A phenylalanine on a helix is the most distinctive feature of this site: a flat, greasy ring that a binder can cover, with lysines close by. The target is a nuclear receptor domain-containing protein from Vespinae, the hornets and yellowjackets. Nuclear receptors use zinc-binding domains of this kind to recognize DNA.

Target sequence: MGTGDRLLDILCGVCGDRSSGKHYGIYSCDGCSGFFKRSIHNHREYTCKAQGALKGRCPIDKTHRNQCRACRLAKCFKVKMNKEEEKVD

The binder is a nanobody of 116 residues, and both chains are numbered sequentially from the first residue shown.

Starting nanobody: QVQLQESGGGLVQPGGSLRLSCAASGDISRFNYMGWYRQSPGKQRELVATIYSGGPIFHVYSVKGRFTISRENAKNAWYLQMNSLKPEDTGVYYCHAVDRYGRESWGQGTQVTVSS

Backbone model:
């Protein structure tokens, strides 16, 4: 049983969860890659509900990535996810 | 480097509407995303709305249901339709775009003033 399975984790560039491989040009978890795919495919519109200094800057990590889909999508593009680079490797 | 030019700003009464346009000197289909920021007096520049490659849209809550971002690739332009304007929407509005390499382009800004 692979006790070494966690020794060389590659992290999701969006949220820092464990990566399942390269998706859309970056290492990402299944959650963030699926989120990006659905957002693009369905032309989703998201609203950031944060106020003050957090507007458009909500934290995106493993435990908070579902709290603001607008900022999750913004983070996907900030780390350069690109629909044209799906599963190149 | 692509040049961006805003138009459509002005003075308007509360409840009124304005349509901002951003004209790009190059092909906007090459941008990863494009959108609008604004800067109110005494405040930091803030994101208002973004349209991403592939079509998804981001809005801040304060403009939800009132502002609509759109684009016309054939005209190398994108727009911000601003309805139900409030005094707090007063500020300088900047168009902004980022290409796939992360290179940013900014417009010069257009003044929007909402005042009775």
């Amino acid at each position: 049983m692979g006790t070494g399975d966690r020794l060389l984790d590659i992290l999701c560039g969006v949220c820092g969860d464990r990566s399942s491989g390269k998706h859309y040009g970056i290492y990402s978890c299944d959650g963030c890659s699926g989120f990006f795919k659905r957002s693009i495919h369905n032309h989703r519109e998201y609203t950031c509900k944060a106020q003050g200094a957090l507007k458009g800057r909500c934290p995106i990590d493993k435990t908070h990535r579902n709290q603001c889909r607008a900022c999750r999508l913004a983070k996907c593009f900030k780390v350069k996810m690109n629909k044209e680079e799906e599963k190149v490797d | 480097q692509v040049q961006l030019q805003e138009s459509g700003g002005g003075l308007v009464q509360p409840g009124g509407s304005l349509r901002l346009s951003c004209a790009a000197s190059g092909d906007i289909s090459r941008f990863n995303y494009m959108g609008w920021y604004r800067q109110s007096p005494g405040k930091q520049r803030e994101l208002v709305a973004t349209i991403y490659s592939g079509g998804p849209i981001f809005h801040v809550y304060s403009v939800k249901g009132r502002f609509t971002i759109s684009r016309e690739n054939a005209k190398n332009a994108w727009y911000l339709q601003m309805n139900s304007l409030k005094p707090e929407d007063t500020g300088v509005y900047y168009c902004h775009a980022v290409d796939r390499y992360g290179r940013e382009s900014w417009g010069q800004g257009t003044q929007v003033t909402v005042s009775s």

The phenylalanine is the target's Phe77. In the starting design, the nanobody's Tyr33 (CDR1) and Tyr52 (CDR2) both lay against it, and Tyr52 also reached the target's Leu73 and Ala74. CDR2 did most of the remaining work. Pro56 sat on the target's Ser39, Ile40 and Leu73, and Phe58 on Cys48, Gly56 and Ala70. Ile57 and His59 paired backbone to backbone with the target strand that runs from Glu45 to Cys48. In the framework, Glu46 formed a salt bridge with the target's Lys55, and Tyr61 and Lys64 rested on Thr47.

All the outcomes below are computational, not measured: a structure prediction model supplied the poses, and its score for the interface, not a binding assay, decided how each mutant fared. Each mutant was built on the reference, meaning the leading design at that point, which at the outset was the starting design.

The P56D mutant scored far below the reference, so Pro56 stayed. This CDR2 proline had covered the target's Ser39, Ile40 and Leu73. The model gave no dependable placement for Asp56, so its new contacts are unknown. A likely reason is that a negative charge is a poor partner for the nonpolar Ile40 and Leu73.

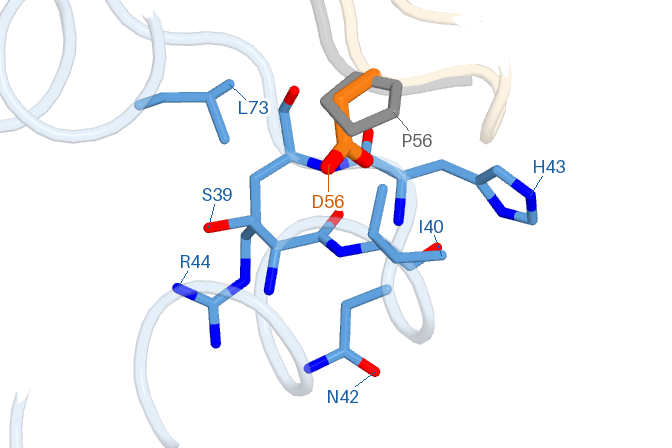
Close-up of P56D laid onto the earlier design's pose, with the old side chain in gray, the new one in orange and the target's Ser39, Ile40, Asn42, His43, Arg44 and Leu73 in blue. The close-ups each come from a single predicted structure, whose polar contacts are dashed; a bond that most other predictions lack is treated as absent in the text.

Next came F58L, also in CDR2, and it was expected to reduce affinity. Phe58 had rested on the target's Cys48, Gly56 and Ala70. Leucine is nonpolar too, so the substitution kept the general character of the side chain while giving up the ring. The mutant's pose was too uncertain to show what Leu58 did, and the contacts don't explain the drop. The reference kept Phe58.

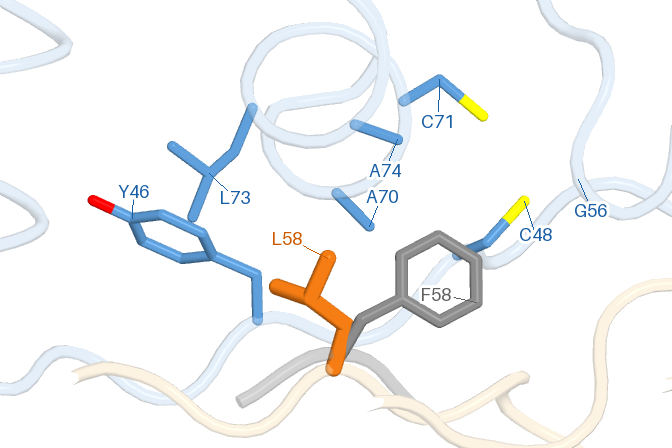
Close-up of F58L, with the target's Tyr46, Cys48, Gly56, Ala70, Cys71, Leu73 and Ala74 drawn.

With I57E, the score fell far below the reference. Ile57 had paired through its backbone with the target's Arg44 and Tyr46, while its side chain lay on Glu45. No trustworthy pose came back for Glu57. It would bring a negative charge close to the target's own Glu45, a plausible source of the loss. The substitution was dropped.

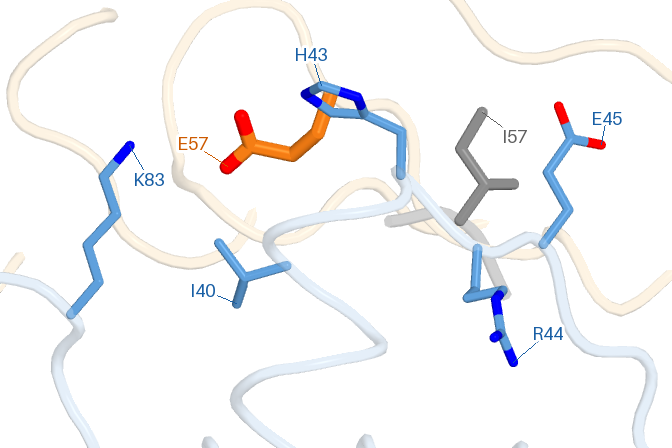
Close-up of I57E laid onto the earlier design's pose, with the target's Ile40, His43, Arg44, Glu45 and Lys83 drawn.

Y52N was expected to reduce affinity by a wide margin. Tyr52 had spread over the target's Leu73, Ala74 and Phe77, a nonpolar patch on one helix. Asparagine is small and polar and has no ring to lay there, which may be why the mutant fared so badly. Its own contacts could not be read with any confidence, and Tyr52 remained in the reference.

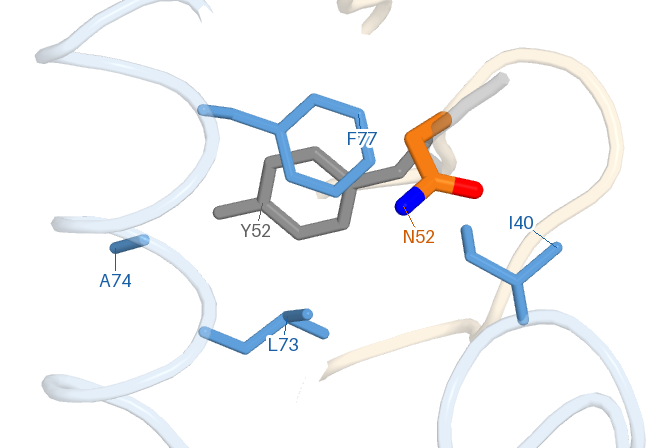
Close-up of Y52N laid onto the earlier design's pose, with the target's Ile40, Leu73, Ala74 and Phe77 drawn.

The double mutant Y33R/Y101F scored far below the reference. Tyr33 had sat on the target's Phe77, whereas Tyr101 in CDR3 made only slight contact with Lys80. Neither new side chain was placed reliably. Putting a charged arginine where a ring had met Phe77 is the likelier source of trouble, but the two substitutions were never separated. Neither was kept.

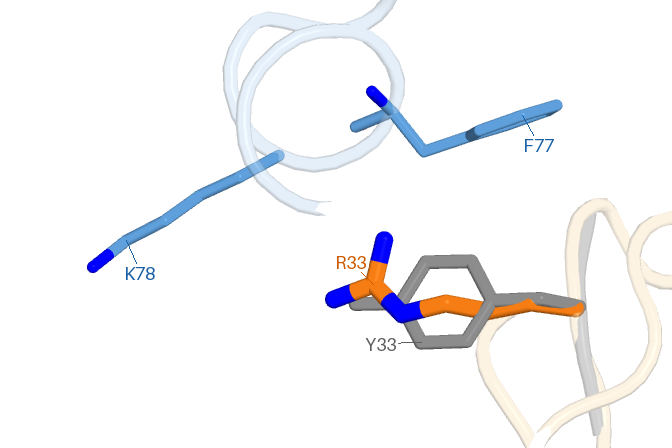
Close-up of Y33R laid onto the earlier design's pose, with the target's Phe77 and Lys78 drawn.

I57R returned to the position that meets the target's Glu45, and it too was expected to reduce affinity, though less severely than I57E had. Arginine's positive charge could in principle suit Glu45, which might account for the smaller loss. It still did not make up for losing isoleucine. The modelled pose was not firm enough to show where Arg57 went, and Ile57 stayed.

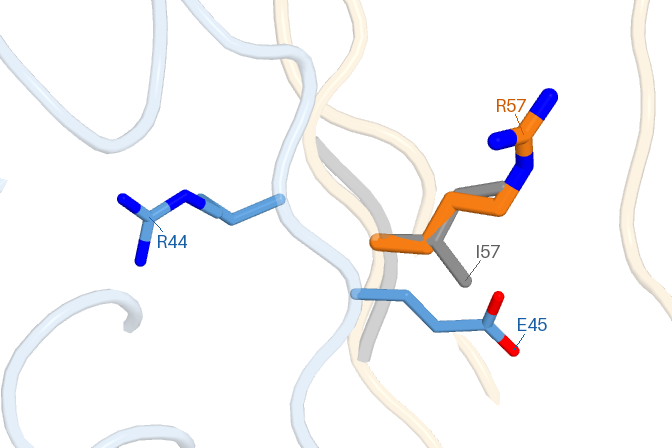
Close-up of I57R, with the target's Arg44 and Glu45 drawn.

Y52V/S53L landed far below the reference. Tyr52 had covered the target's Leu73, Ala74 and Phe77, and Ser53 next to it only grazed Ile40 and Phe77. Valine is nonpolar but much smaller than tyrosine, so lost coverage of that helix is a reasonable guess. The pose was unreliable, however, and S53L may have contributed. Both substitutions were discarded.

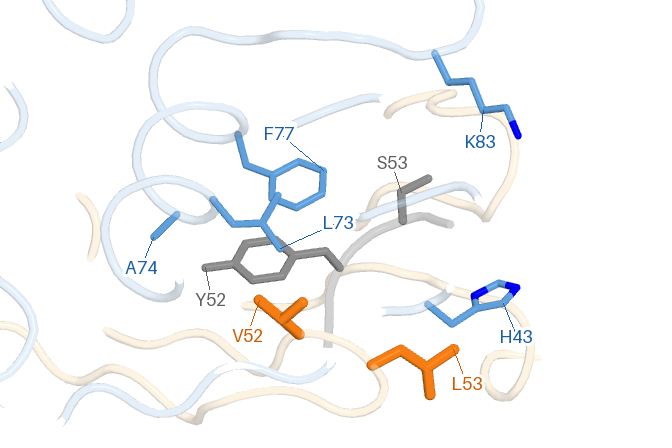
Close-up of Y52V/S53L, with the target's His43, Leu73, Ala74, Phe77 and Lys83 drawn.

G102P, in CDR3, was expected to reduce affinity strongly. Gly102 had made no more than a passing contact with the target's Lys80, so little direct contact was at stake. Proline is far more rigid than glycine, and the loop may have been unable to keep its shape. The model could not settle on a pose for the mutant, and the reference kept its glycine.

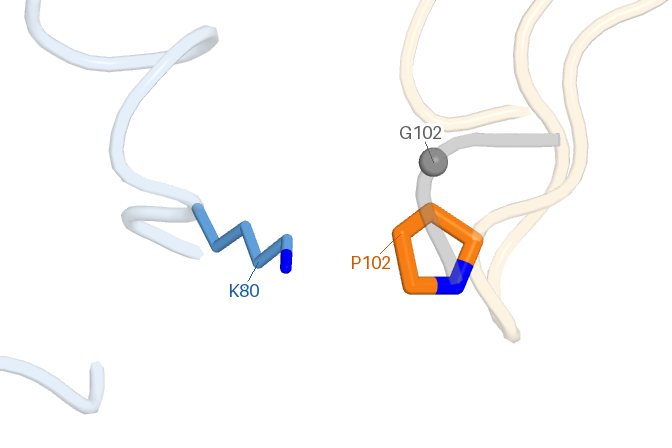
Close-up of G102P, with the target's Lys80 drawn.

The N32Y mutant scored below the reference. Asn32, in CDR1, had lain at the edge of the site, lightly touching the target's Phe77 and Met81. A tyrosine might look attractive beside Phe77, but the model did not reward it. Perhaps the larger side chain was hard to fit there, though with no reliable pose that is only a guess. Asn32 was retained.

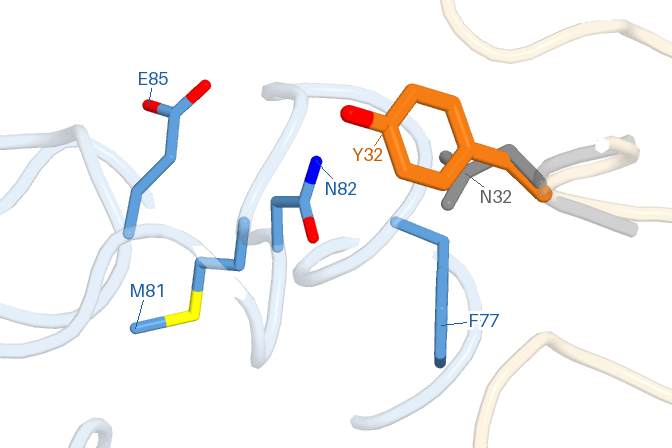
Close-up of N32Y laid onto the earlier design's pose, with the target's Phe77, Met81, Asn82 and Glu85 drawn.

G102K was expected to reduce affinity, by less than G102P had. The glycine's light contact with the target's Lys80 was again all there was to lose. A second positive charge near that lysine is a plausible reason for the drop. The position of Lys102 was not predicted reliably, and the substitution was not kept.

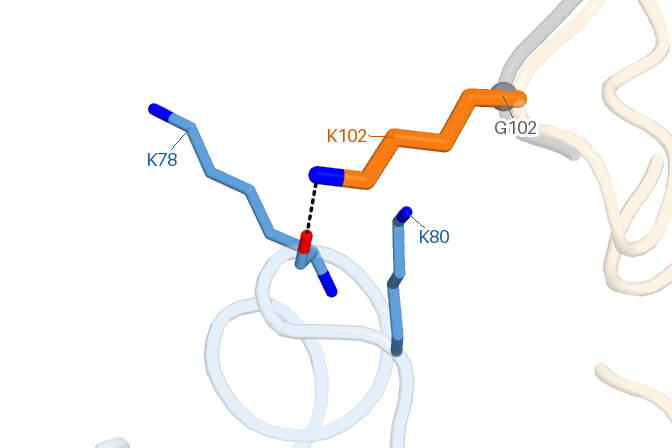
Close-up of G102K, with the target's Lys78 and Lys80 drawn.

G55S/Y101R scored far below the reference. Gly55 had brushed the target's His43, and Tyr101 had brushed Lys80. An arginine facing Lys80 would set two positive charges near each other, a plausible penalty. But the pair was tested together, without a dependable pose, so G55S could be equally responsible. The reference was unchanged.

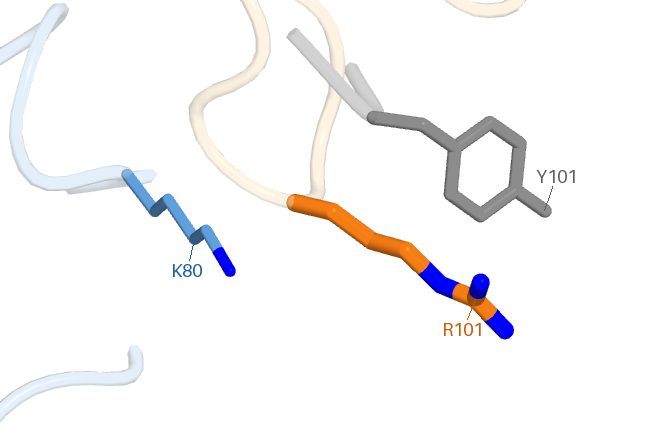
Close-up of Y101R, with the target's Lys80 drawn.

H59V scored above the reference and was expected to enhance affinity. His59 had paired backbone to backbone with the target's Tyr46 and Cys48. Val59 kept that pairing and added side-chain contact with Thr47, which may account for the gain. The nanobody's Phe58 also gained contact with the target's Cys71 and Ala74. Val59 was carried forward into the reference.

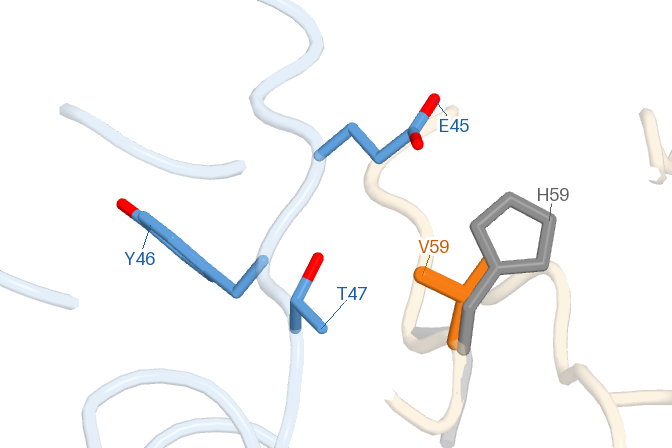
Close-up of H59V, with the target's Glu45, Tyr46 and Thr47 drawn.

Y33M/Y101V was expected to enhance affinity over the Val59 reference. Met33 still rested on the target's Phe77, as Tyr33 had, and Val101 still only skimmed Lys80. The nanobody's Pro56 picked up a contact with Phe77. Methionine is nonpolar and flexible, so it can plausibly cover a ring without being one. The two substitutions came together, so the gain belongs to the pair. Both joined the reference.

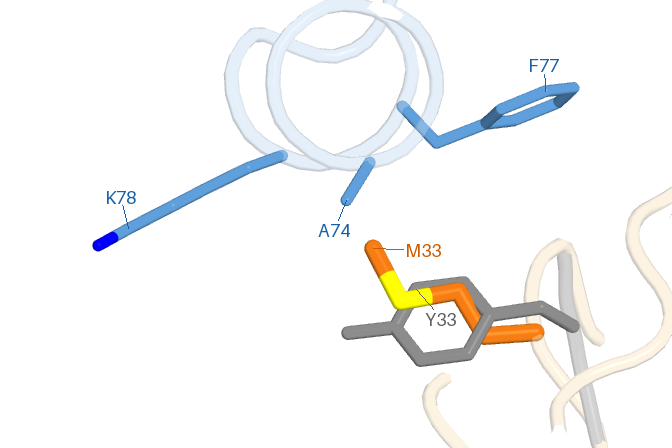
Close-up of Y33M, with the target's Ala74, Phe77 and Lys78 drawn.

N32V/F58D fell far below this new reference. Phe58 was by then touching the target's Cys48, Gly56, Ala70, Cys71 and Ala74, while Asn32 had only a faint contact with Phe77. A negative charge against that largely nonpolar surface is the more obvious suspect, although N32V was not tested alone. The mutant's contacts were not resolved. Asn32 and Phe58 both stayed.

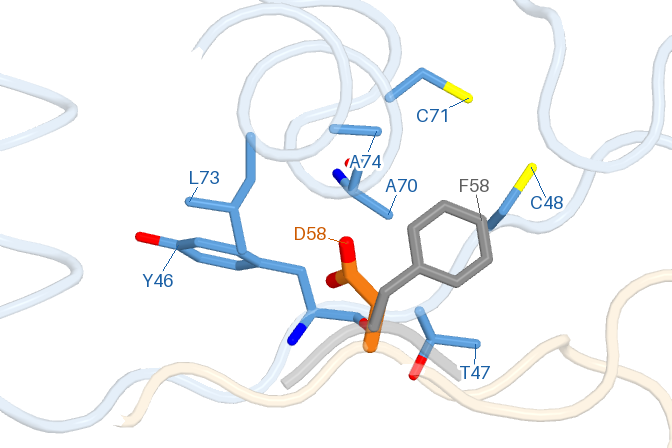
Close-up of F58D laid onto the earlier design's pose, with the target's Tyr46, Thr47, Cys48, Ala70, Cys71, Leu73 and Ala74 drawn.

S53R/G55S was expected to reduce affinity heavily. The two small CDR2 residues had sat close to the target without gripping it, Ser53 by Ile40 and Phe77, Gly55 by His43. The long arginine may simply have been too big for its place. The pose was again unreliable and the substitutions were not separated, so the blame can't be divided. Neither went forward.

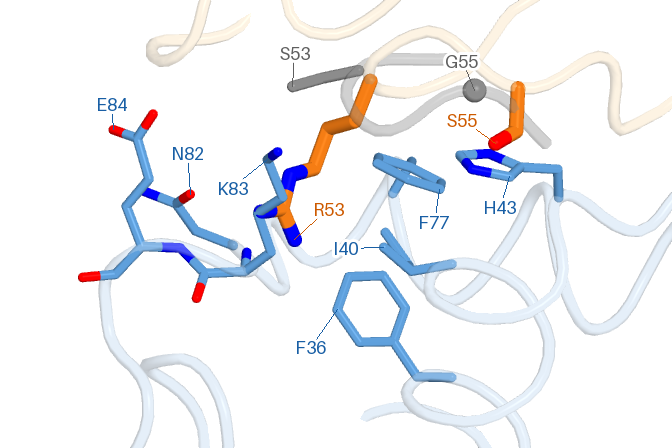
Close-up of S53R/G55S laid onto the earlier design's pose, with the target's Phe36, Ile40, His43, Phe77, Asn82, Lys83 and Glu84 drawn.

I57N scored far below the reference. Ile57 still had its backbone pairing with the target's Arg44 and Tyr46 and its side chain on Glu45. Asparagine carries no charge, so charge alone can't explain the losses at this position. What Glu, Arg and Asn share is polarity, and giving up a nonpolar side chain is the simplest common reason. The mutant had no settled pose, and Ile57 was kept.

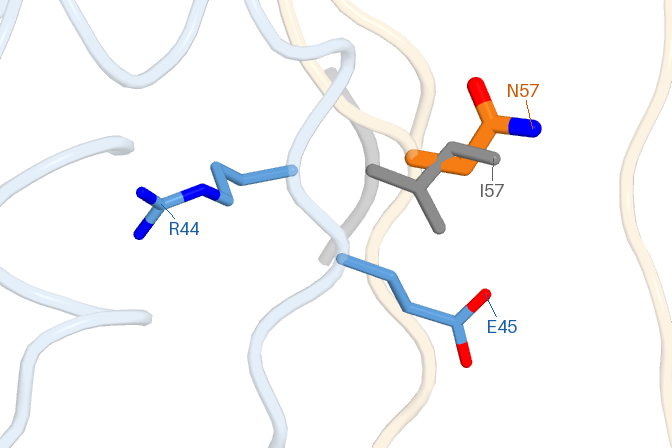
Close-up of I57N laid onto the earlier design's pose, with the target's Arg44 and Glu45 drawn.

F58L was tried again, now alongside Met33, Val59 and Val101, and it scored above the reference. Phe58 had touched the target's Cys48, Gly56, Ala70, Cys71 and Ala74, while Leu58 was left with Ala70 alone. Fewer contacts with a better score is not something the contact list explains. The same substitution had done worse in the starting design, so its predicted value evidently depended on the surrounding residues. Leu58 entered the reference.

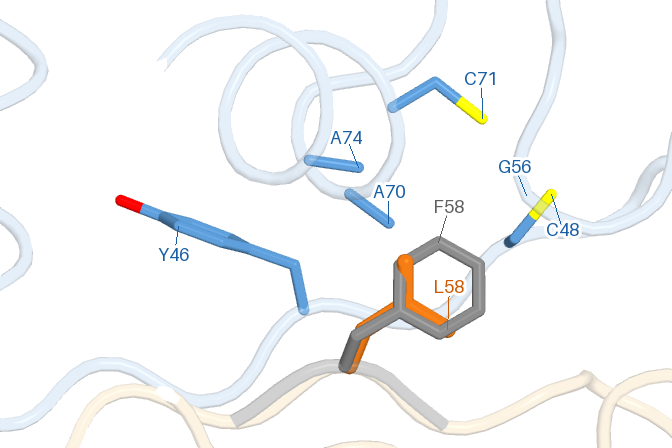
Close-up of F58L, with the target's Tyr46, Cys48, Gly56, Ala70, Cys71 and Ala74 drawn.

G54D was expected to reduce affinity by a large amount. Gly54 had made a hydrogen bond from its backbone to the target's His43. In the mutant that bond was gone, and Asp54 lay against Ile40, Phe77 and Lys83, while the nanobody's Pro56 lost Ser39. Lys83 offers an opposite charge, but setting aspartate against two greasy residues probably cost more. Gly54 stayed.

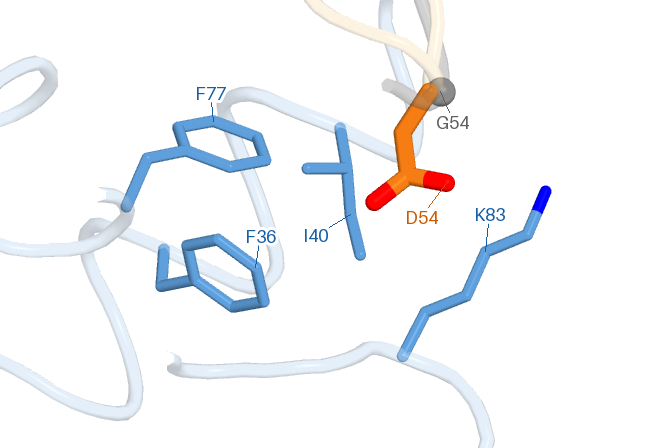
Close-up of G54D, with the target's Phe36, Ile40, Phe77 and Lys83 drawn.

L58R scored far below the reference. Leu58 had rested on the target's Ala70, a small nonpolar residue that gives a charged arginine little to pair with, which is the likely problem. Where Arg58 would go was not predicted with confidence. Leu58 was retained.

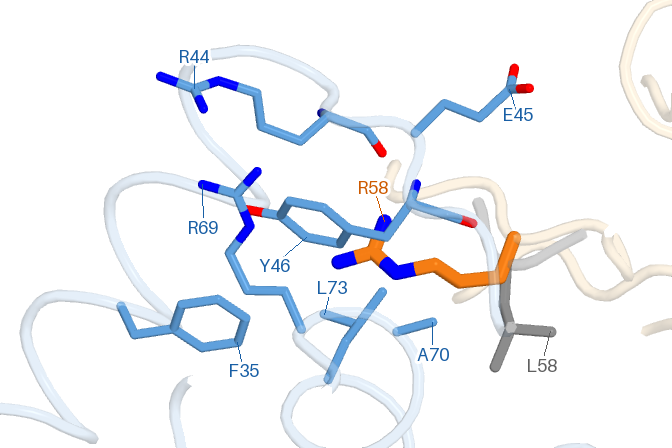
Close-up of L58R laid onto the earlier design's pose, with the target's Phe35, Arg44, Glu45, Tyr46, Arg69, Ala70 and Leu73 drawn.

That was the last mutant, which left the reference with Y33M, F58L, H59V and Y101V as the overall leader. It scored far above the starting design, and its modelled interface was confident.

Final nanobody: QVQLQESGGGLVQPGGSLRLSCAASGDISRFNMMGWYRQSPGKQRELVATIYSGGPILVVYSVKGRFTISRENAKNAWYLQMNSLKPEDTGVYYCHAVDRVGRESWGQGTQVTVSS

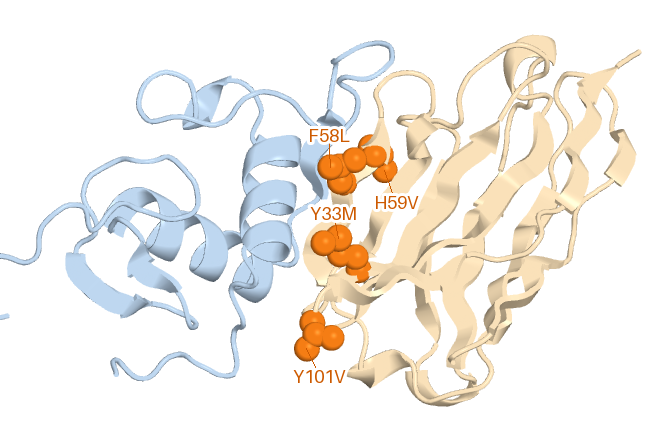
The whole final complex, with the target in pale blue, the nanobody in pale orange and the side chains that differ from the start shown as orange spheres.

What the predictions favor on this target is a mostly nonpolar CDR2 laid along the strand and the neighboring helices. Position 52 appears to need a large aromatic side chain over the target's Leu73, Ala74 and Phe77, since neither Asn nor Val served, though Val came with a second substitution. Position 56 favored proline against Ile40 and Leu73, and the only alternative tried, Asp, did badly. Position 57 favored isoleucine over Glu, Arg and Asn, even with Glu45 beside it. Position 59 favored valine, which reached Thr47 while its backbone held the strand.

Position 58 wants a nonpolar side chain, but whether Phe or Leu is better depended on the rest of the design. Arg failed there, and Asp failed in a pair. At position 33, Met was part of a gain and Arg part of a loss, so covering Phe77 with something uncharged looks sensible, and the ring seems dispensable.

Glycines deserve caution. Replacing Gly54 or Gly102 was costly every time, and G55S appeared only in losing pairs. Near Lys80, the pair containing Val101 gained while those containing Phe101 or Arg101 lost, which is too tangled for a firm rule. The salt bridge from the nanobody's Glu46 to Lys55, and the contacts of Tyr61 and Lys64 with Thr47, appear in both the starting and final designs but were never tested, so keeping them is the cautious choice. Above all, the predictions favor keeping charged side chains away from the nonpolar patch formed by Ile40, Ala70, Leu73, Ala74 and Phe77.